# Mutating a minibinder against a phage small terminase subunit

The target was a phage small terminase subunit from Morganellaceae.

Target sequence: MSGVLEKGDGHQDDTLMIVMLWRIDAGDIEGALAIAEYALAHGLLMPAGHTRTTGCEIAEEMAAAAKLADQQRQPLELSLLAQTVTLTDEEDMPDVVRAELYKWVGFCQRDNGLPDAALDTLKRALRLFQGVGVKVEIKKLEKARNTALPKT

Starting binder: MEEEYKYEIEYIKQQIKRIKDRMKYYPYPEKARKMAKERIKRLKEQLKEVKEEYKEYRRRRRRQ

Folding the sequences together gives this model.
């Protein structure tokens, strides 16, 4: 593993969690998710000084990565966001954090030609946190669906 | 709508802070440090854009 901490002096689980974070920062999302899967399967904790659980940290960092990638017009693959949801589905986290993850999953589903799934996911995000910023997109998706349907 | 702008601005600020904090407290390999700095630069650009959108939103509301 390139990028092992120079000191090599933390807890072994601390080192792995730090590597996960810098893989995200370096844009190696697949490599970060491999660590995330291992960490959650083995109940690893974030290093001392972090106030977030491992599941919460993964969800928040992946949502932030998705937002940034979208701004750069190089959106993350839906499969990576779907993997994140699967890995963190049973994890406890603040509603605001899960809403942000669902927001970007929904936007990605929309962009991949899955407007009904996107609508469902964005509505779940909105229910978790009314301020997450998905209301306009929900209305757009509903309007497009209603215009496209020959009868309802 | 104003609440959503305020949330997004704070959210981006916190993402920048989290990256800066972890680079400060943990040794990063040089390549990862360079990429993290680039990510911070992009987040600052995103923050600037959202702040401009919020300014325009407030300007339109004031003229109504």
């Amino acid at each position: 593993m390139s990028g092992v901490l120079e000191k090599g002096d933390g807890h072994q689980d601390d080192t792995l969690m730090i590597v996960m974070l810098w893989r995200i920062d370096a844009g190696d999302i697949e490599g970060a998710l491999a660590i995330a899967e291992y960490a959650l399967a083995h109940g690893l904790l974030m290093p001392a000084g972090h106030t977030r659980t491992t599941g919460c940290e993964i969800a928040e960092e992946m949502a932030a990565a998705a937002k940034l990638a979208d701004q750069q017009r190089q959106p993350l693959e839906l499969s990576l966001l779907a993997q994140t949801v699967t890995l963190t589905d049973e994890e406890d986290m603040p509603d605001v954090v899960r809403a942000e993850l669902y927001k970007w999953v929904g936007f990605c589903q929309r962009d991949n030609g899955l407007p009904d799934a996107a609508l469902d996911t964005l509505k779940r995000a909105l229910r978790l946190f009314q301020g997450v910023g998905v209301k306009v997109e929900i209305k757009k998706l509903e309007k497009a669906r209603n215009t496209a349907l020959p009868k309802t | 709508m104003e609440e959503e702008y305020k949330y997004e601005i704070e959210y981006i600020k916190q993402q920048i802070k989290r990256i800066k904090d972890r680079m400060k407290y943990y040794p990063y390999p040089e390549k990862a440090r360079k990429m993290a700095k680039e990510r911070i630069k992009r987040l600052k650009e995103q923050l600037k854009e959202v702040k401009e959108e919020y300014k325009e939103y407030r300007r339109r509301r004031r003229r109504q």

All structures were predicted, and every effect on binding was computed from them rather than measured.

Variant 1 made R18I+E45D in the starting binder, the initial baseline. Arg18, in helix 1, formed salt bridges with target Glu57, Glu60 and Glu61, while Glu45, in helix 2, only grazed target Gln71. With both mutations, the binder was predicted to bind far worse. No reliable complex emerged. Removing a positive charge from an acidic patch was the likelier cause, although neither mutation was tested alone.

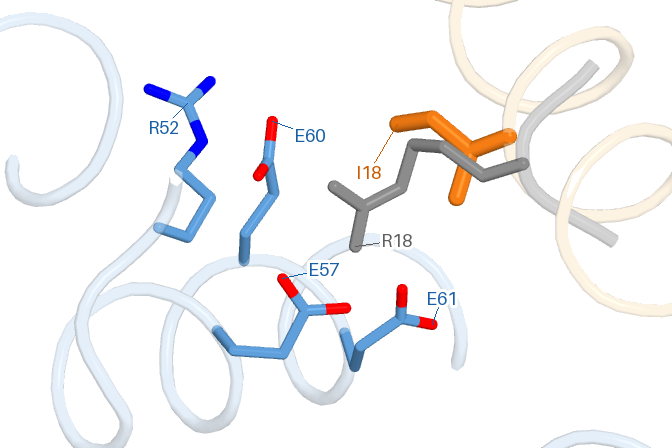
R18I beside target Arg52, Glu57, Glu60 and Glu61, with the old side chain gray, the new one orange and target residues blue. Each close-up shows one of several predicted models, with close polar atoms joined by dashes; the text follows the consensus of the predictions, so the two can differ.

Variant 2 was Y28K+R39Q. Loop residue Tyr28 lay against target Trp22 and hydrogen-bonded to Asp25. Arg39, in helix 2, touched target Asp25, Leu68 and the Ile24 backbone. One would expect this variant to bind more weakly than the baseline. Gln39 found the target's Asp25 backbone, but Lys28 made no lasting contact, so the lost aromatic packing may have been responsible.

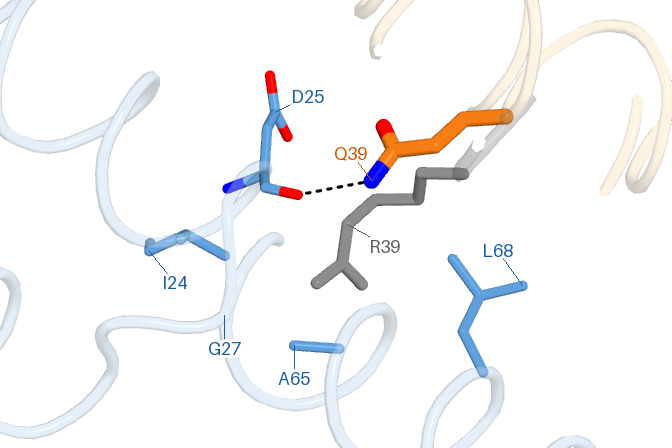
R39Q with target Ile24, Asp25 and Leu68.

Variant 3 combined Y11W+R22M in helix 1. Tyr11 rested on target Ala64, Lys67 and Glu100, hydrogen-bonding to the Ala64 backbone. Arg22 touched target Leu21 and paired with Asp25 and Glu61. The combination appeared highly unfavorable to predicted binding. The binder could not be placed with confidence. Tryptophan's bulk, methionine's lack of charge or both could explain this.

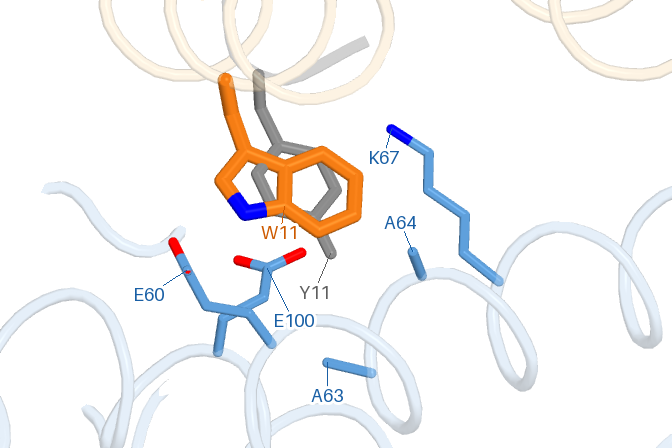
Y11W with target Ala64, Lys67 and Glu100.

Variant 4 introduced M35K+R42I in helix 2, where Met35 contacted target Ala26 and Arg42 contacted target Leu68. It performed better than the baseline in the predictions and replaced it. Lys35 still touched Ala26, while Ile42 reached target Gln72 as well as Leu68. Isoleucine suits a leucine neighbor, and lysine might complement the acidic surface nearby, but their contributions could not be separated.

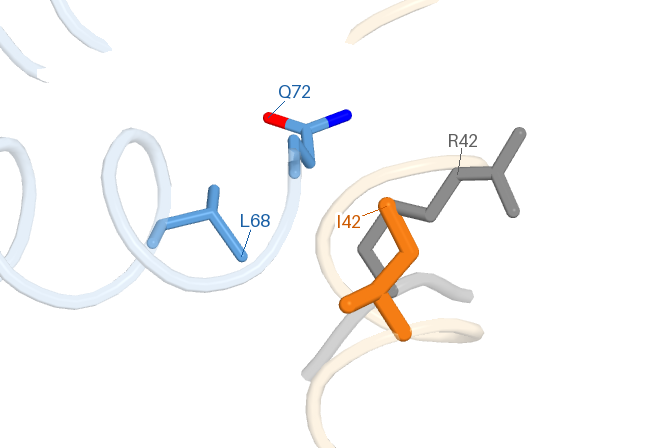
R42I with target Leu68 and Gln72.

Variant 5 was Y26F. In the binder's loop, Tyr26 touched target Ile18 and His50 and hydrogen-bonded to the histidine. The mutation was expected to weaken binding. Phe26 retained only the Ile18 contact. Since phenylalanine is tyrosine without its hydroxyl, that group probably held the ring against His50.

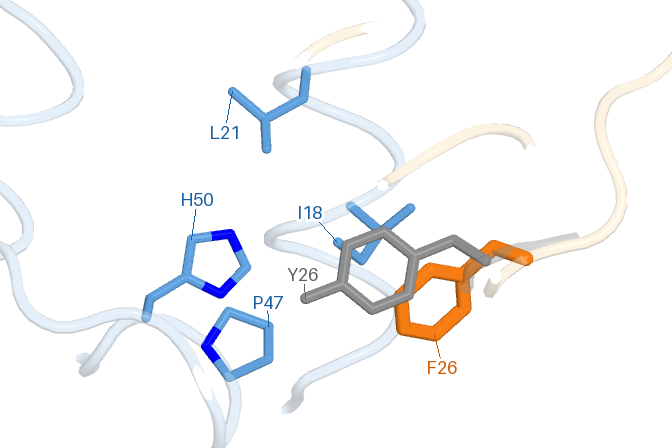
Y26F with target Ile18, Pro47 and His50.

Variant 6 tested R39N. Arg39 lay against target Asp25 and Leu68 and hydrogen-bonded to the backbone of Ile24 and Asp25. With asparagine there, the modelled binder plausibly bound better, and it became the baseline. Asn39 kept the Asp25 backbone bond and the Leu68 contact. It added no new partner, so the contacts did not explain the gain, though a short side chain may lose less freedom on binding.

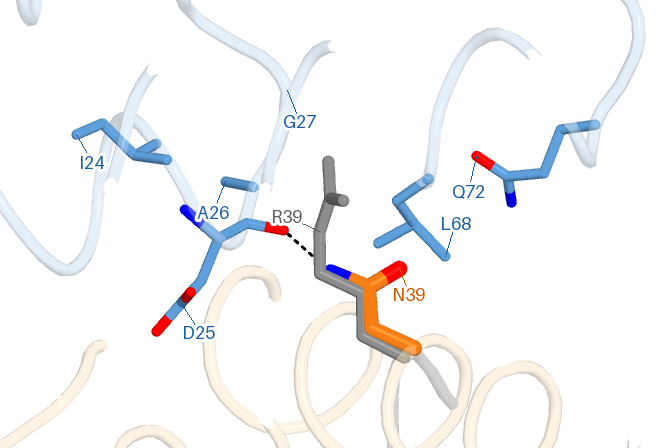
R39N with target Ile24, Asp25 and Leu68.

Variant 7 was Y7H. Tyr7, early in helix 1, sat against target Val96, Glu100, Phe129 and Val132, with a hydrogen bond to Glu100. The variant was expected to bind about as tightly as the baseline, which was retained. His7 lost the valines but kept Phe129 and the Glu100 bond, suggesting that a smaller polar ring sufficed.

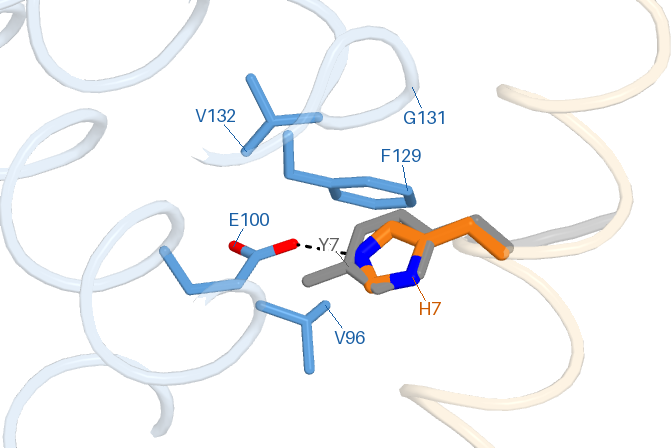
Y7H with target Val96, Glu100, Phe129 and Val132.

Variant 8 paired R18Q+R22Q. Arg18 made salt bridges to target Glu60 and Glu61, and Arg22 to target Asp25 and Glu61. The pair seemed severely detrimental to computed binding. No dependable binding arrangement was found. Glutamine can donate hydrogen bonds but is neutral, which suggested that this acidic patch needed positive charge.

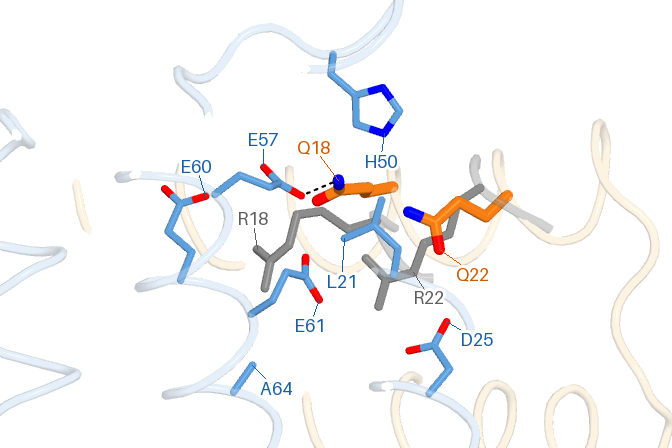
R18Q+R22Q with target Asp25, Glu57, Glu60 and Glu61.

Variant 9 carried E8D+L43R. Glu8, in helix 1, paired with target Lys67, and Leu43, in helix 2, leaned on target Leu68. Its predicted performance was on par with the baseline, so it was not adopted. Asp8 preserved the salt bridge. Arg43 still touched Leu68 and bonded to the target's Ala64 backbone, its long aliphatic stem perhaps standing in for leucine.

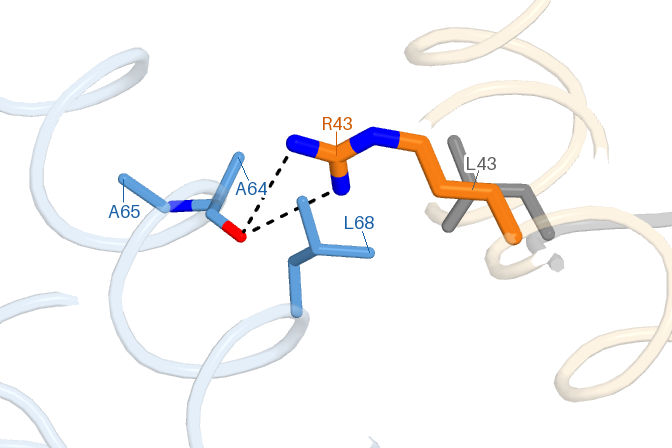
L43R with target Ala64, Ala65 and Leu68.

Variant 10 was R22I+Q46N. Arg22 linked target Asp25 and Glu61 beside Leu21, while Gln46, in helix 2, hydrogen-bonded to target Gln71. Adding these mutations made predicted binding much weaker. Asn46 kept that bond and gained one to target Lys67, but Ile22 held only Leu21. The missing salt bridges were the more likely cause.

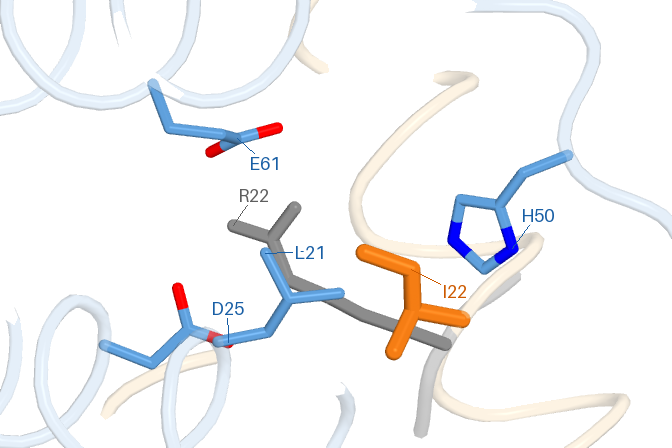
R22I with target Leu21, Asp25 and Glu61.

Variant 11, I42R, restored the starting residue where Ile42 touched target Leu68 and Gln72. With arginine back, predicted binding was about the same, and the baseline kept isoleucine. Arg42 contacted only Gln72. Isoleucine therefore seemed dispensable, hinting that M35K had mattered in variant 4, although position 39 had changed since then.

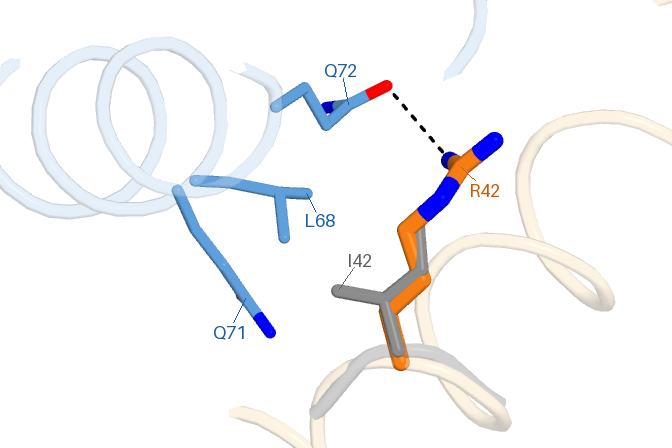
I42R with target Leu68, Gln71 and Gln72.

Variant 12 was Y11F+A36F. Tyr11 hydrogen-bonded to the target's Ala64 backbone, and Ala36, in helix 2, sat against target Asp25. One would expect far weaker binding from this variant. Phe11 kept its packing but lacked the bond. Phe36 touched target Asp25 and Ala26, while binder Tyr26 and Tyr28 lost their hydrogen bonds to the target. Either the missing hydroxyl or crowding near the loop could have been responsible.

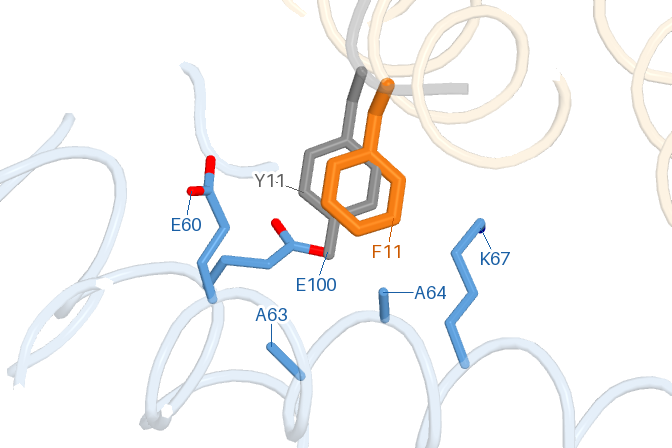
Y11F with target Ala64, Lys67 and Glu100.

Variant 13 tested R22K, replacing the arginine that touched target Leu21 and paired with Asp25 and Glu61. The exchange appeared inconsequential for predicted binding, and arginine stayed. Lys22 reproduced those contacts, suggesting that a positive charge on a long side chain mattered more than arginine's particular shape.

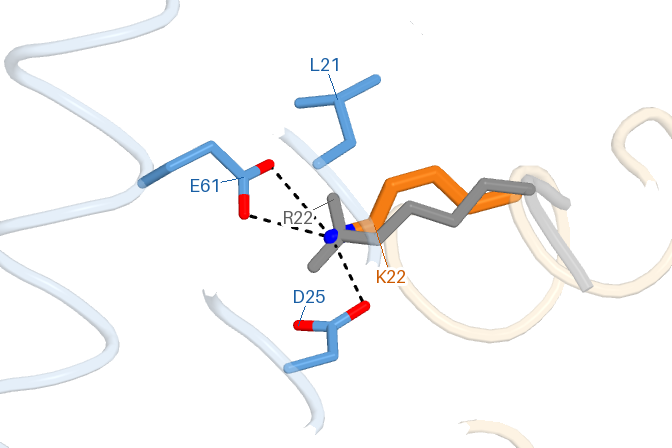
R22K with target Leu21, Asp25 and Glu61.

Variant 14 combined E4N+R22Y. Glu4, near the binder's amino terminus, lay on target loop residues Gly131 and Gly133, while Arg22 bridged target Asp25 and Glu61. It fared far worse than the baseline in the predictions. Its position on the target was uncertain. A bulky, neutral tyrosine was probably a poor partner for the carboxylates, though Asn4 may have contributed.

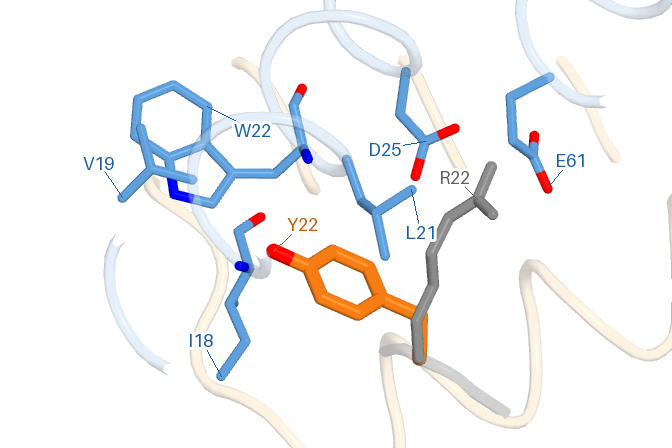
R22Y, laid onto the baseline's pose, with target Leu21, Trp22, Asp25 and Glu61.

Variant 15 was Y7R. Tyr7 bonded to target Glu100 amid Val96, Phe129 and Val132. Introducing arginine was predicted to weaken binding. Arg7 kept Phe129 but bonded to the target's Gly131 backbone instead of Glu100, and binder Glu4 lost its contacts with the glycines. A flexible, charged chain apparently fitted this site less well than a ring.

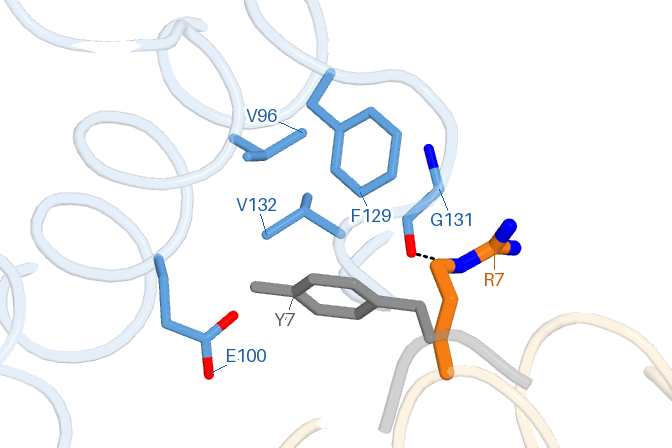
Y7R with target Glu100, Phe129 and Gly131.

Variant 16 made Y26V+N39R. Tyr26 touched target Ile18 and Pro47 and bonded to His50, while Asn39 contacted target Leu68 and the Asp25 backbone. With these mutations, the modelled binder plausibly bound far worse. Val26, probably too short, had no persistent partner, and Arg39 returned to the target's Ile24 backbone. Variants 5 and 6 suggested that both changes carried a cost.

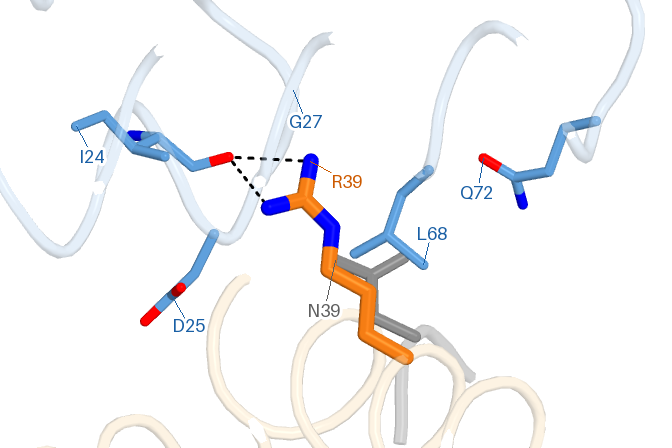
N39R with target Ile24, Asp25 and Leu68.

Variant 17 was E4D+Y7K. Glu4 rested on target Gly131 and Gly133, and Tyr7 occupied the neighboring site by target Glu100 and Phe129. This variant was expected to bind much more weakly than the baseline. Asp4 made no stable contact, Lys7 only brushed Phe129, and binder Tyr11 lost target Ala64. Together, the mutations appeared to loosen this end of helix 1.

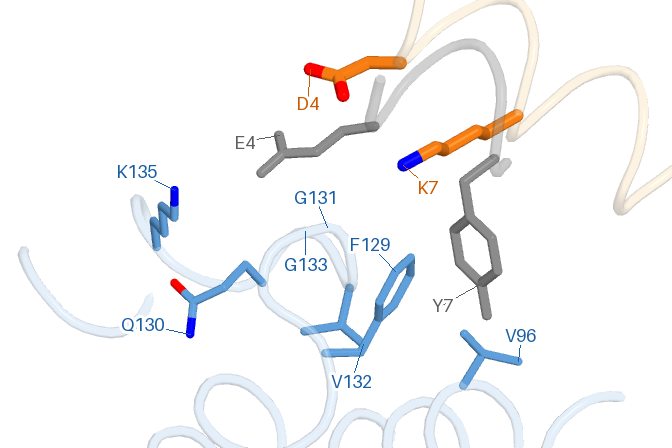
E4D+Y7K with target Val96, Phe129, Gly131 and Gly133.

Variant 18 introduced R22M+K35N. Arg22 paired with target Asp25 and Glu61, and Lys35 touched target Ala26. The combination seemed strongly unfavorable to predicted binding. Met22 kept only target Leu21. Asn35 gained a bond to the Asp25 backbone, and binder Arg18 picked up a salt bridge to Asp25, but these apparently did not compensate for the positive charges removed.

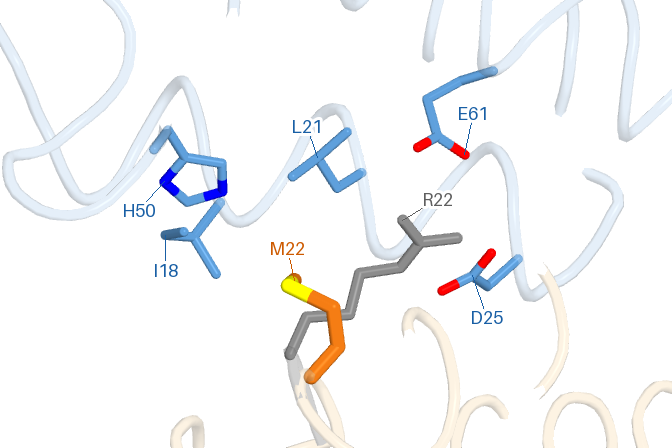
R22M with target Leu21, Asp25 and Glu61.

The best design overall was variant 6, carrying M35K+R39N+R42I. It was predicted to bind far better than the starting binder, with a confidently modelled interface.

Final binder: MEEEYKYEIEYIKQQIKRIKDRMKYYPYPEKARKKAKENIKILKEQLKEVKEEYKEYRRRRRRQ

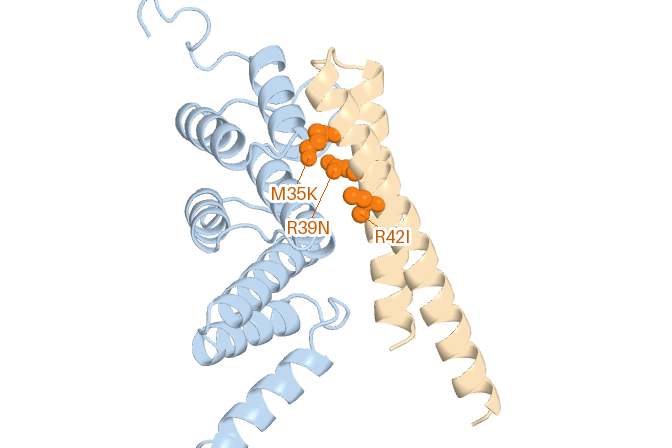
The final complex, with the target pale blue, the binder pale orange and side chains that differ from the start shown as orange spheres.

Against this target, the predictions favored positive charge at binder positions 18 and 22, facing target Asp25, Glu60 and Glu61. Lysine could replace Arg22, whereas every variant that neutralized either position fared far worse, although each included a second mutation.

They also favored aromatic residues that could hydrogen-bond. Position 7 accepted tyrosine or histidine against target Glu100 and Phe129, and position 26 preferred tyrosine for target His50. Binder Tyr11, by target Ala64, and Tyr28, by target Trp22 and Asp25, looked worth keeping, as did Glu4 on the target's glycine loop, though these were changed only in pairs.

In helix 2, the predictions preferred asparagine to arginine at position 39, against the target's Asp25 backbone, and possibly lysine at 35. Positions 42 and 43 tolerated aliphatic residues or arginine, and position 8 took either acidic residue opposite target Lys67. The changes they disfavored were stripping charge from the central salt bridges, trading the tyrosine rings for flexible or small side chains, removing the Tyr26 hydroxyl and, less certainly, adding bulk at position 36.